# Edits to a minibinder against a Clostridium sigma subunit

The target is a sigma subunit of RNA polymerase from Clostridium, or possibly one domain of it. Sigma subunits direct the polymerase to promoters.

Target sequence: MDERIKRELALYKLREIENQDMKLKIAELKIGEQLGAMNYDEKIQSSIKCKNNDYIMNEIDSLEKKIKINEISNKRVDNALKRLEDDEAEIIKKVYIEKKSISCASQELFRSRKTIKKLIDKAVKKLKLS

The site is mostly helical and mixes charged and nonpolar side chains. It spans the target's N-terminal stretch from Glu3 to Asp21 and a later region from Val95 to Lys117. The binder is a 90-residue minibinder that faces it with helices 1, 3 and 4.

Starting binder sequence: HHELSPEQRAASREILREIRAVEADYDAGEEGELSVEEQEDALIVLLRQAVEANSADVIWSAIALGVLISDDDEFLFSLLPFARIAQRLD

Modelled complex:
Amino acid sequence: MDERIKRELALYKLREIENQDMKLKIAELKIGEQLGAMNYDEKIQSSIKCKNNDYIMNEIDSLEKKIKINEISNKRVDNALKRLEDDEAEIIKKVYIEKKSISCASQELFRSRKTIKKLIDKAVKKLKLS
Amino acid sequence: HHELSPEQRAASREILREIRAVEADYDAGEEGELSVEEQEDALIVLLRQAVEANSADVIWSAIALGVLISDDDEFLFSLLPFARIAQRLD
């Protein structure tokens, strides 16, 4: 049970990273579409361009769906975090949401790494994710 | 949930022991043998071994440690394929 909660918290951080990369890939695909449109030959390029546009738009749609699924999943975690006490929520947010290591959180909160690990374990026991 | 062979269970126990050794080295701070970057690299090696052992629980243990010790986006991104494998095994 605690392991499943820790998996979802780890996934929160990873989903944010994945979404950043997918947004960059969408931007690259849109740039490639613009460059393809600039390389124009009316008779030949119009057929190739139509085929490339369908492929590019399908890839963008797939990436946008994956981003939305990740956003929904992370919102469920955000809602679950509302049940935590202020000190517990602060630690979980720093480490899993704000992408801070335990060492960084230790320095910012003036608490030992051991204490932070204990507070994470306490918070995890209170969380219930559906 | 996939059942592991005796060989896979033995490999999983050894990999988990090594994951805990990396954690202990991180917890030692300045007295540890490895930098965080070296700890990250060690976890990637252990993740590859955990995949070969077909152990979702061990994969998740390495990922959980990795997200706690690292703030490096490149390393964190590298964990994603392993997380997807572990999800499929569960």

No affinity measurements underlie this account; every structure and outcome is a computed prediction. Each design is built on, and compared with, the current lead, which is initially the starting binder.

1. With Ala83Tyr applied, predicted binding is greatly reduced. On binder helix 4, alanine only grazes target Leu11 and Leu14, whereas tyrosine packs against both. Elsewhere, binder Tyr26 stops packing on target Arg113, and the backbones of binder Val67 and Leu68 lose hydrogen bonds to target Lys13 and Ile102. The ring may be too bulky to fit without disturbing the wider interface.

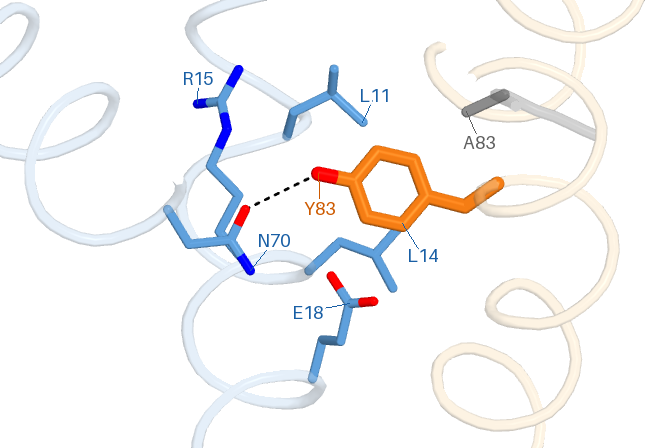
Ala83Tyr beside target Leu11, Leu14, Arg15 and Glu18, with the old side chain in gray, the new one in orange and target residues in blue. These views use one predicted model apiece and draw its polar contacts as dashes; only those that persist from model to model count as bonds in the text.

2. Under the Val58Ala variant, interaction with the target is predicted to be favoured. Neither side chain at this helix 3 position makes a lasting target contact. Binder Asp73 gains a salt bridge to target Lys99, while binder Asp57 loses one to target Arg7. This exchange does not clearly explain the gain, which may come from how the binder's own helices settle. The design becomes the current lead.

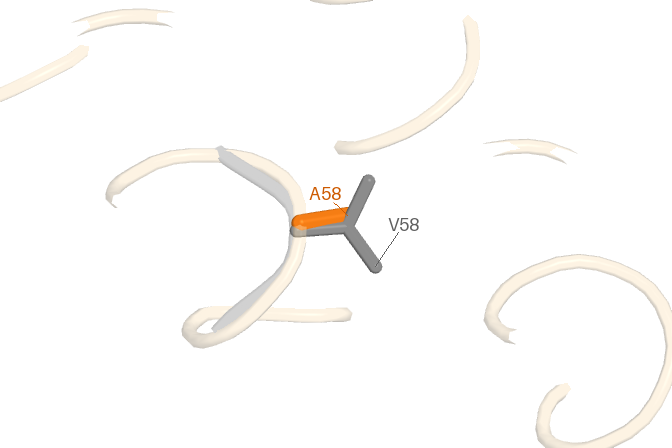
Val58Ala, with no target residue near enough to be drawn.

3. Under Val67Leu and Gln87Glu, modelled binding is much worse. On helix 3, leucine retains valine's packing against target Ala10, Lys13 and Leu14, but loses the contact with target Tyr96 and the backbone hydrogen bond to Lys13. Binder Leu76 also comes away from target Leu14. Position 87, on helix 4, only brushes target Leu11 with either side chain. The visible losses centre on position 67, but this design cannot separate the edits.

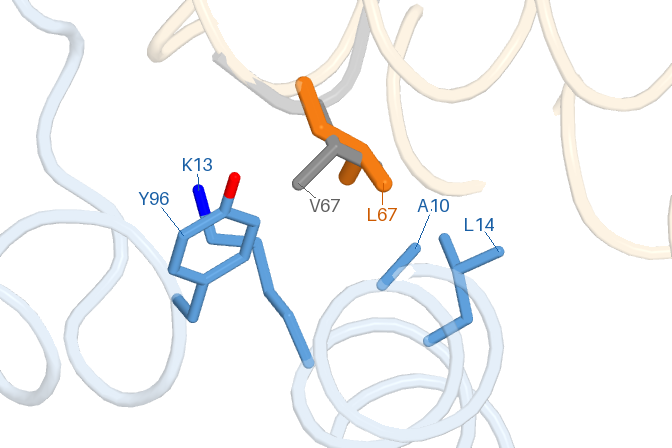
Val67Leu among target Ala10, Lys13, Leu14 and Tyr96.

4. The Tyr26Arg and Ser70Ile variant shows poorer predicted binding. On helix 1, tyrosine hydrogen-bonds to target Ser103 and Arg113 and packs on the latter. Arginine instead reaches the backbone of target Lys99 and rests on target Ser101. The new loop isoleucine also bonds to Lys99 through its own backbone, where serine only grazed target Lys13. The binder shifts, and its Glu23 and Asp27 lose their salt bridges to target Lys117. New contacts, including bridges to target Lys6 and Arg7, apparently do not compensate.

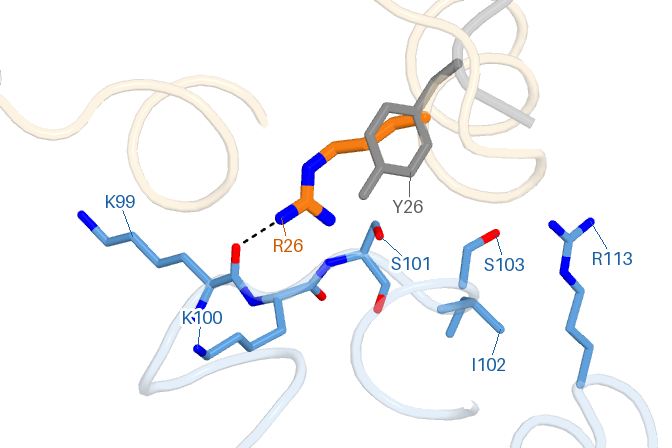
Tyr26Arg with target Lys99, Ser101, Ile102, Ser103 and Arg113.

5. If Leu76Ala is tested, it is expected to come out far behind the current lead. Leucine on helix 4 packs against target Leu14 and Ile17, which alanine scarcely reaches. Binder Val67 loses its backbone hydrogen bond to target Lys13, although binder Asp57 regains its bridge to target Arg7. The shorter side chain probably leaves this nonpolar patch poorly covered.

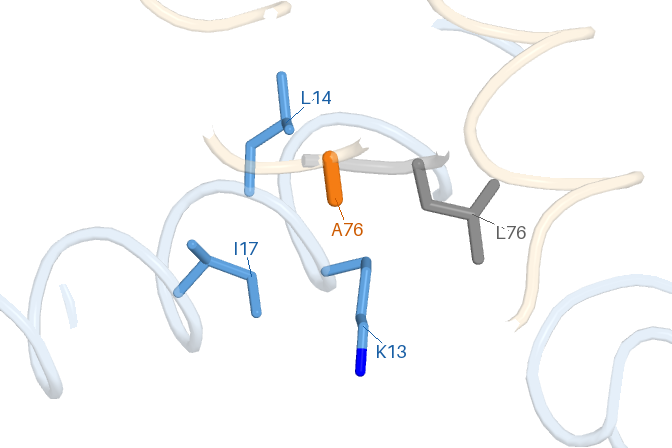
Leu76Ala beside target Lys13, Leu14 and Ile17.

6. Per the model, Phe77Arg with Leu80Ile probably boosts affinity. Both positions lie on helix 4. Arginine keeps phenylalanine's packing against target Ile17 and Asp21 and adds a salt bridge to Asp21, as suits a long aliphatic stem with a charged tip. Isoleucine keeps leucine's contacts with target Leu14 and Glu18 and also reaches Ile17, while binder Leu76 loses contact with Leu14. The pair is carried forward in the current lead, with neither edit isolated here.

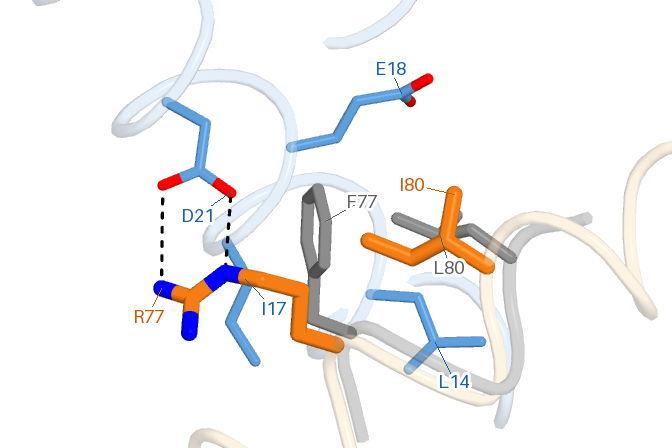
Phe77Arg and Leu80Ile along target Leu14, Ile17, Glu18 and Asp21.

7. With Arg84Leu applied, binding is predicted to be maintained. Arginine on helix 4 forms a salt bridge with target Glu18, whereas leucine has no persistent target contact. The bridge seems to contribute little, perhaps because water competes for both charges. The current lead keeps arginine.

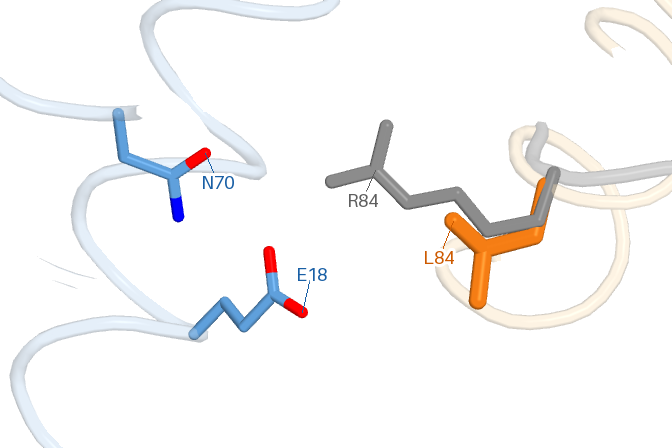
Arg84Leu near target Glu18 and Asn70.

8. Under the Trp60Gln and Ile69Gln variant, the modelled interaction is essentially unaffected. On helix 3, tryptophan covers target Arg7 and Leu11, while glutamine covers only Arg7. Position 69 lightly touches target Ser101 before and after. Binder Leu76 gains packing on target Lys13, and binder Asp90 loses its bridge to target Arg7. A large ring at position 60 appears dispensable, but neither edit is retained.

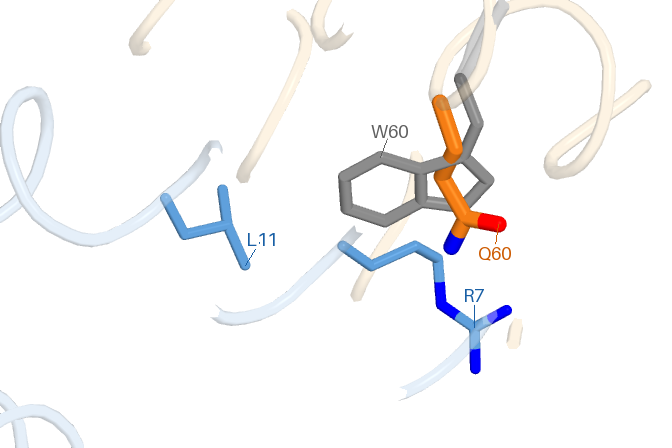
Trp60Gln beside target Arg7 and Leu11.

9. Under Asp90Trp, predicted binding is about the same. The binder's C-terminal aspartate forms a salt bridge with target Arg7, which tryptophan hardly touches. An ion pair at a presumably mobile chain end may be worth little, and the current lead stands.

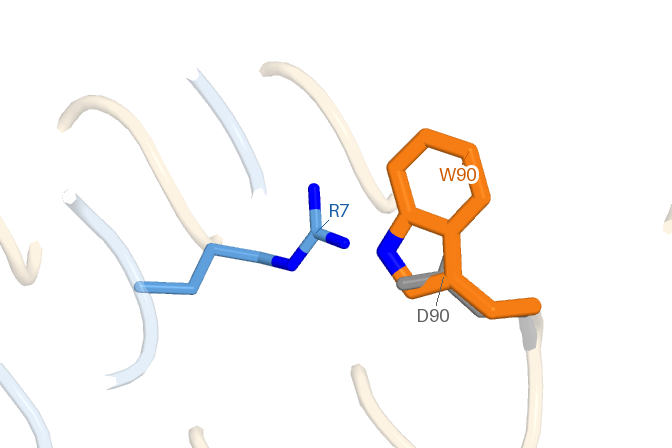
Asp90Trp near target Arg7.

10. The Arg77Leu variant shows weaker computed binding. Leucine still packs on target Ile17 and Asp21 but cannot pair with the aspartate's charge. Binder Ile80 also loses contact with target Ile17, and binder Asp73 loses its bridge to target Lys99. Nonpolar packing alone seems unable to replace arginine here.

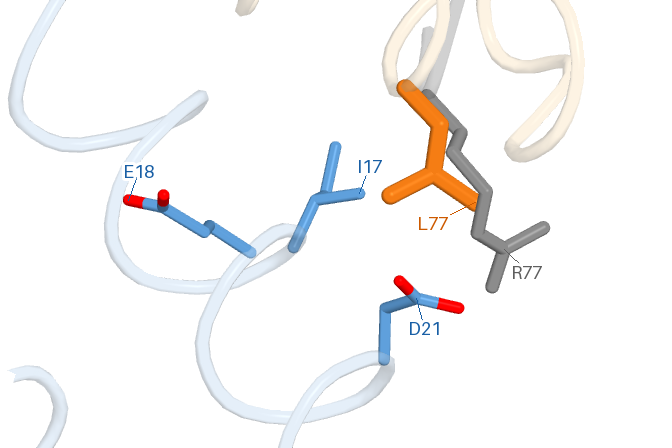
Arg77Leu facing target Ile17, Glu18 and Asp21.

11. If Glu23Asn and Leu76Asn are tested together, they are expected to trail the current lead. On helix 1, the salt bridge from position 23 to target Lys117 becomes a hydrogen bond. Asparagine at position 76 leaves target Ile17 for target Lys13. The binder's loop residues Ser70 and Asp71 gain contacts, but its Asp73 releases target Lys99. Either the lost charge or the lost nonpolar packing could account for the decline.

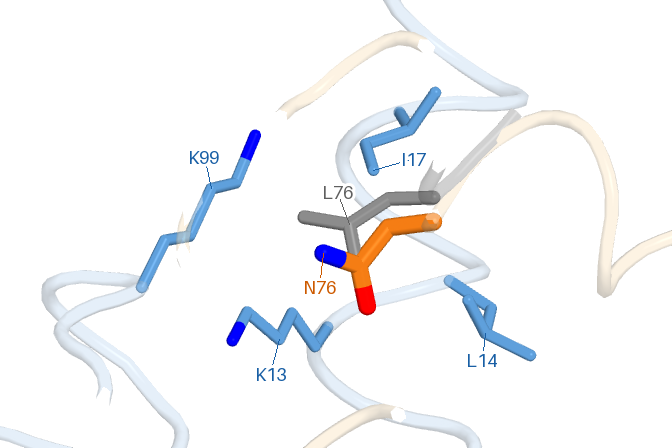
Leu76Asn with target Lys13, Leu14, Ile17 and Lys99.

12. Per the model, Trp60Tyr probably does not alter affinity. The smaller ring still lies against target Arg7 but no longer packs on target Leu11. As with glutamine, giving up Leu11 has no evident cost. Tryptophan stays in the current lead.

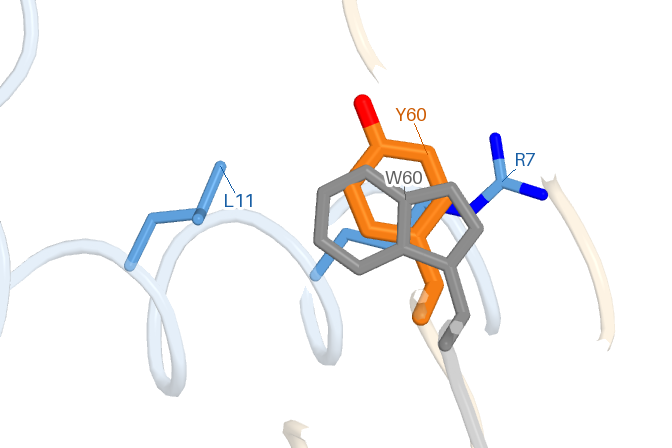
Trp60Tyr beside target Arg7 and Leu11.

13. With Arg77Ser and Ile80Leu applied, predicted binding is reduced. Serine is too short to do more than graze target Ile17 and Asp21, so both the packing and the salt bridge disappear. Leucine at position 80 holds target Leu14 and Glu18 but not Ile17. Both edits thus uncover Ile17, and their separate shares remain unresolved.

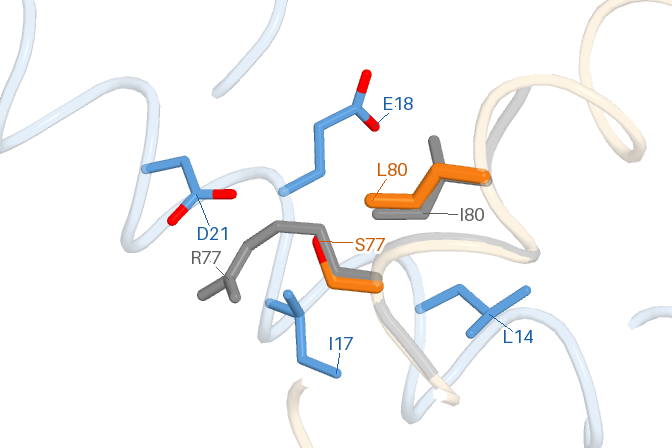
Ile80Leu and Arg77Ser along target Leu14, Ile17, Glu18 and Asp21.

14. Under the Trp60Phe and Ile80Leu variant, interaction with the target is expected to be unaffected. Phenylalanine reproduces tryptophan's packing on target Arg7 and Leu11, and leucine again gives up target Ile17. Unless the edits offset each other, position 80 accepts either isomer. This points to position 77 as the likelier source of the changes in designs 6 and 13. The current lead is kept.

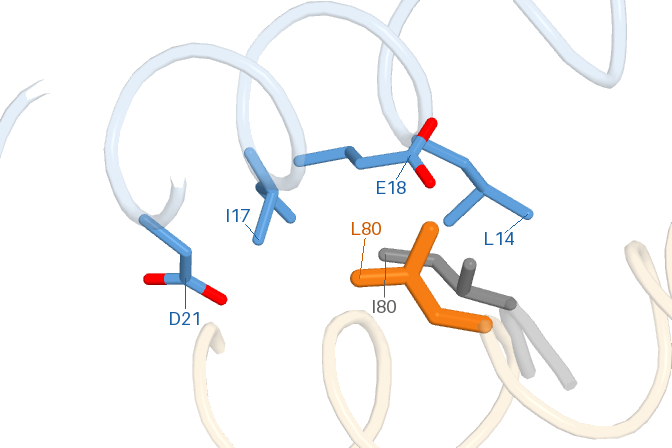
Ile80Leu with target Leu14, Ile17, Glu18 and Asp21.

15. Under Arg77Lys, modelled binding is worse. Lysine preserves both the packing on target Ile17 and Asp21 and the salt bridge to Asp21, and binder Leu76 gains contact with target Lys13. The contacts therefore do not explain the decline. Arginine's broad, flat guanidinium group may engage the carboxylate better than lysine's amine does.

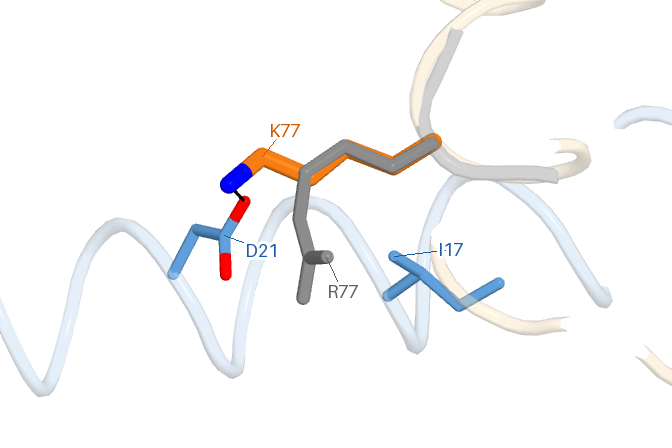
Arg77Lys facing target Ile17 and Asp21.

16. The Val67Leu variant shows poorer binding in the prediction. Valine packs on target Ala10 and Tyr96, whereas leucine leaves Tyr96 and lies against target Ala10, Lys13 and Leu14. Binder Arg84 also comes close to the like charge of target Arg15. The backbone hydrogen bond to Lys13 survives this time, so the loss shared with design 3 is the Tyr96 contact. The compact valine probably fits this space better.

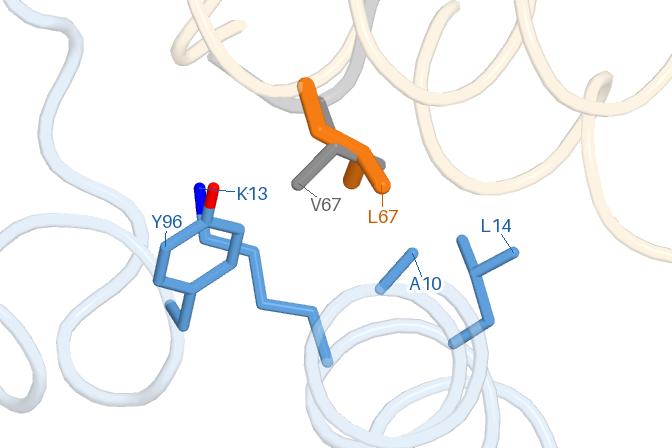
Val67Leu among target Ala10, Lys13, Leu14 and Tyr96.

17. If Arg77Asn is tested, it is predicted to fall behind the current lead. Asparagine still packs on target Ile17, but offers target Asp21 only a neutral hydrogen bond in place of packing and a salt bridge. Binder Leu76 again picks up target Lys13. Taken together, the replacements suggest that arginine's length, charge and head-group shape all matter.

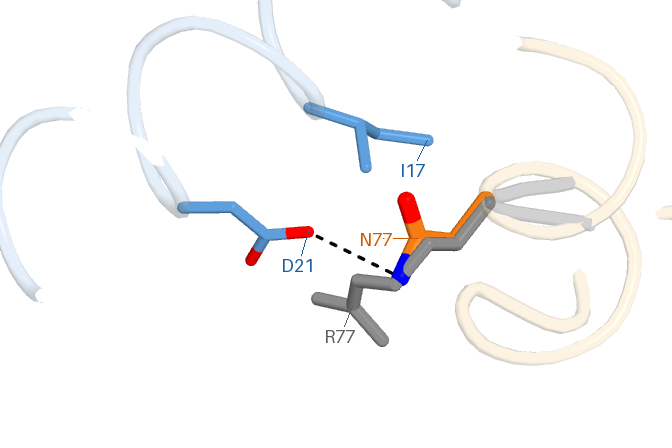
Arg77Asn facing target Ile17 and Asp21.

18. Per the model, Gln87Tyr probably leaves affinity unchanged. Glutamine on helix 4 makes only glancing contact with target Leu11, and tyrosine makes none that persists. The position appears peripheral, and the edit is not carried forward.

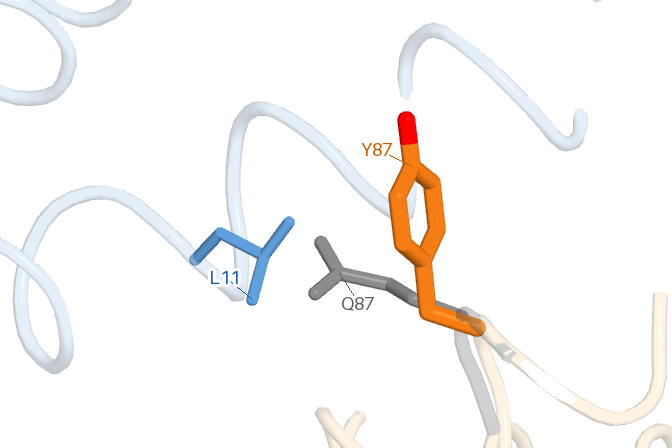
Gln87Tyr near target Leu11.

19. With Ala64Ile and Leu68Glu applied, predicted binding is enhanced. On helix 3, isoleucine packs against target Lys6 and Arg7, where alanine made no stable contact. Glutamate keeps leucine's packing on target Tyr96 and Ile102 and its backbone hydrogen bond to Ile102, and adds a salt bridge to Lys6 and a hydrogen bond to Tyr96. Binder Tyr26 loses its packing on target Arg113 and its bond to the side chain of target Ser103. Both edits plausibly help, though neither is tested alone, and the design becomes the current lead.

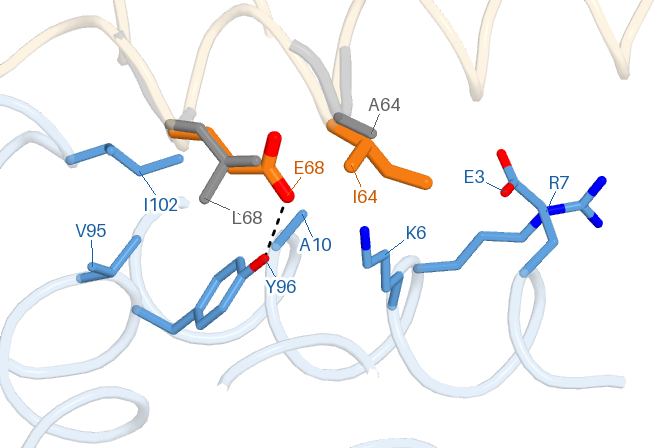
Leu68Glu and Ala64Ile with target Lys6, Arg7, Ala10, Tyr96 and Ile102.

The best design overall is design 19, which carries Val58Ala, Ala64Ile, Leu68Glu, Phe77Arg and Leu80Ile. It is predicted to bind far better than the starting binder, and its interface is modelled with confidence.

Final binder sequence: HHELSPEQRAASREILREIRAVEADYDAGEEGELSVEEQEDALIVLLRQAVEANSADAIWSAIILGVEISDDDEFLRSLIPFARIAQRLD

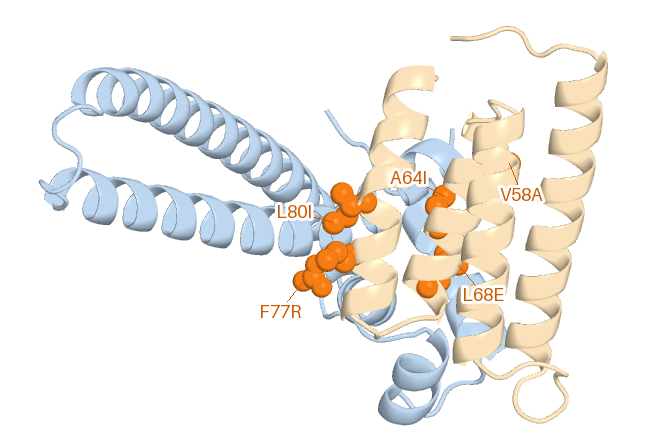
The whole final complex, with the target in pale blue, the binder in pale orange and side chains that differ from the start as orange spheres.

The predictions favour a binder that covers target Leu14 and Ile17 with aliphatic side chains from helix 4: leucine at positions 76 and 79, and isoleucine or leucine at 80. Arginine is preferred at 77, where it lies across target Ile17 and pairs with Asp21. On helix 3, they favour valine at 67 against target Ala10 and Tyr96, the combination of isoleucine at 64 and glutamate at 68 around target Lys6, and alanine at 58. Helix 1 retains Tyr26 near target Ser103, with acidic residues at 23 and 27 facing target Lys117, although the support for these is less direct.

Binder positions 60, 84, 87 and 90 appear tolerant, and the salt bridges from 84 and 90 can each be lost with little predicted effect. The changes to avoid are a bulky ring at 83, leucine at 67, a shorter side chain at 76 and replacement of arginine at 77, even by lysine.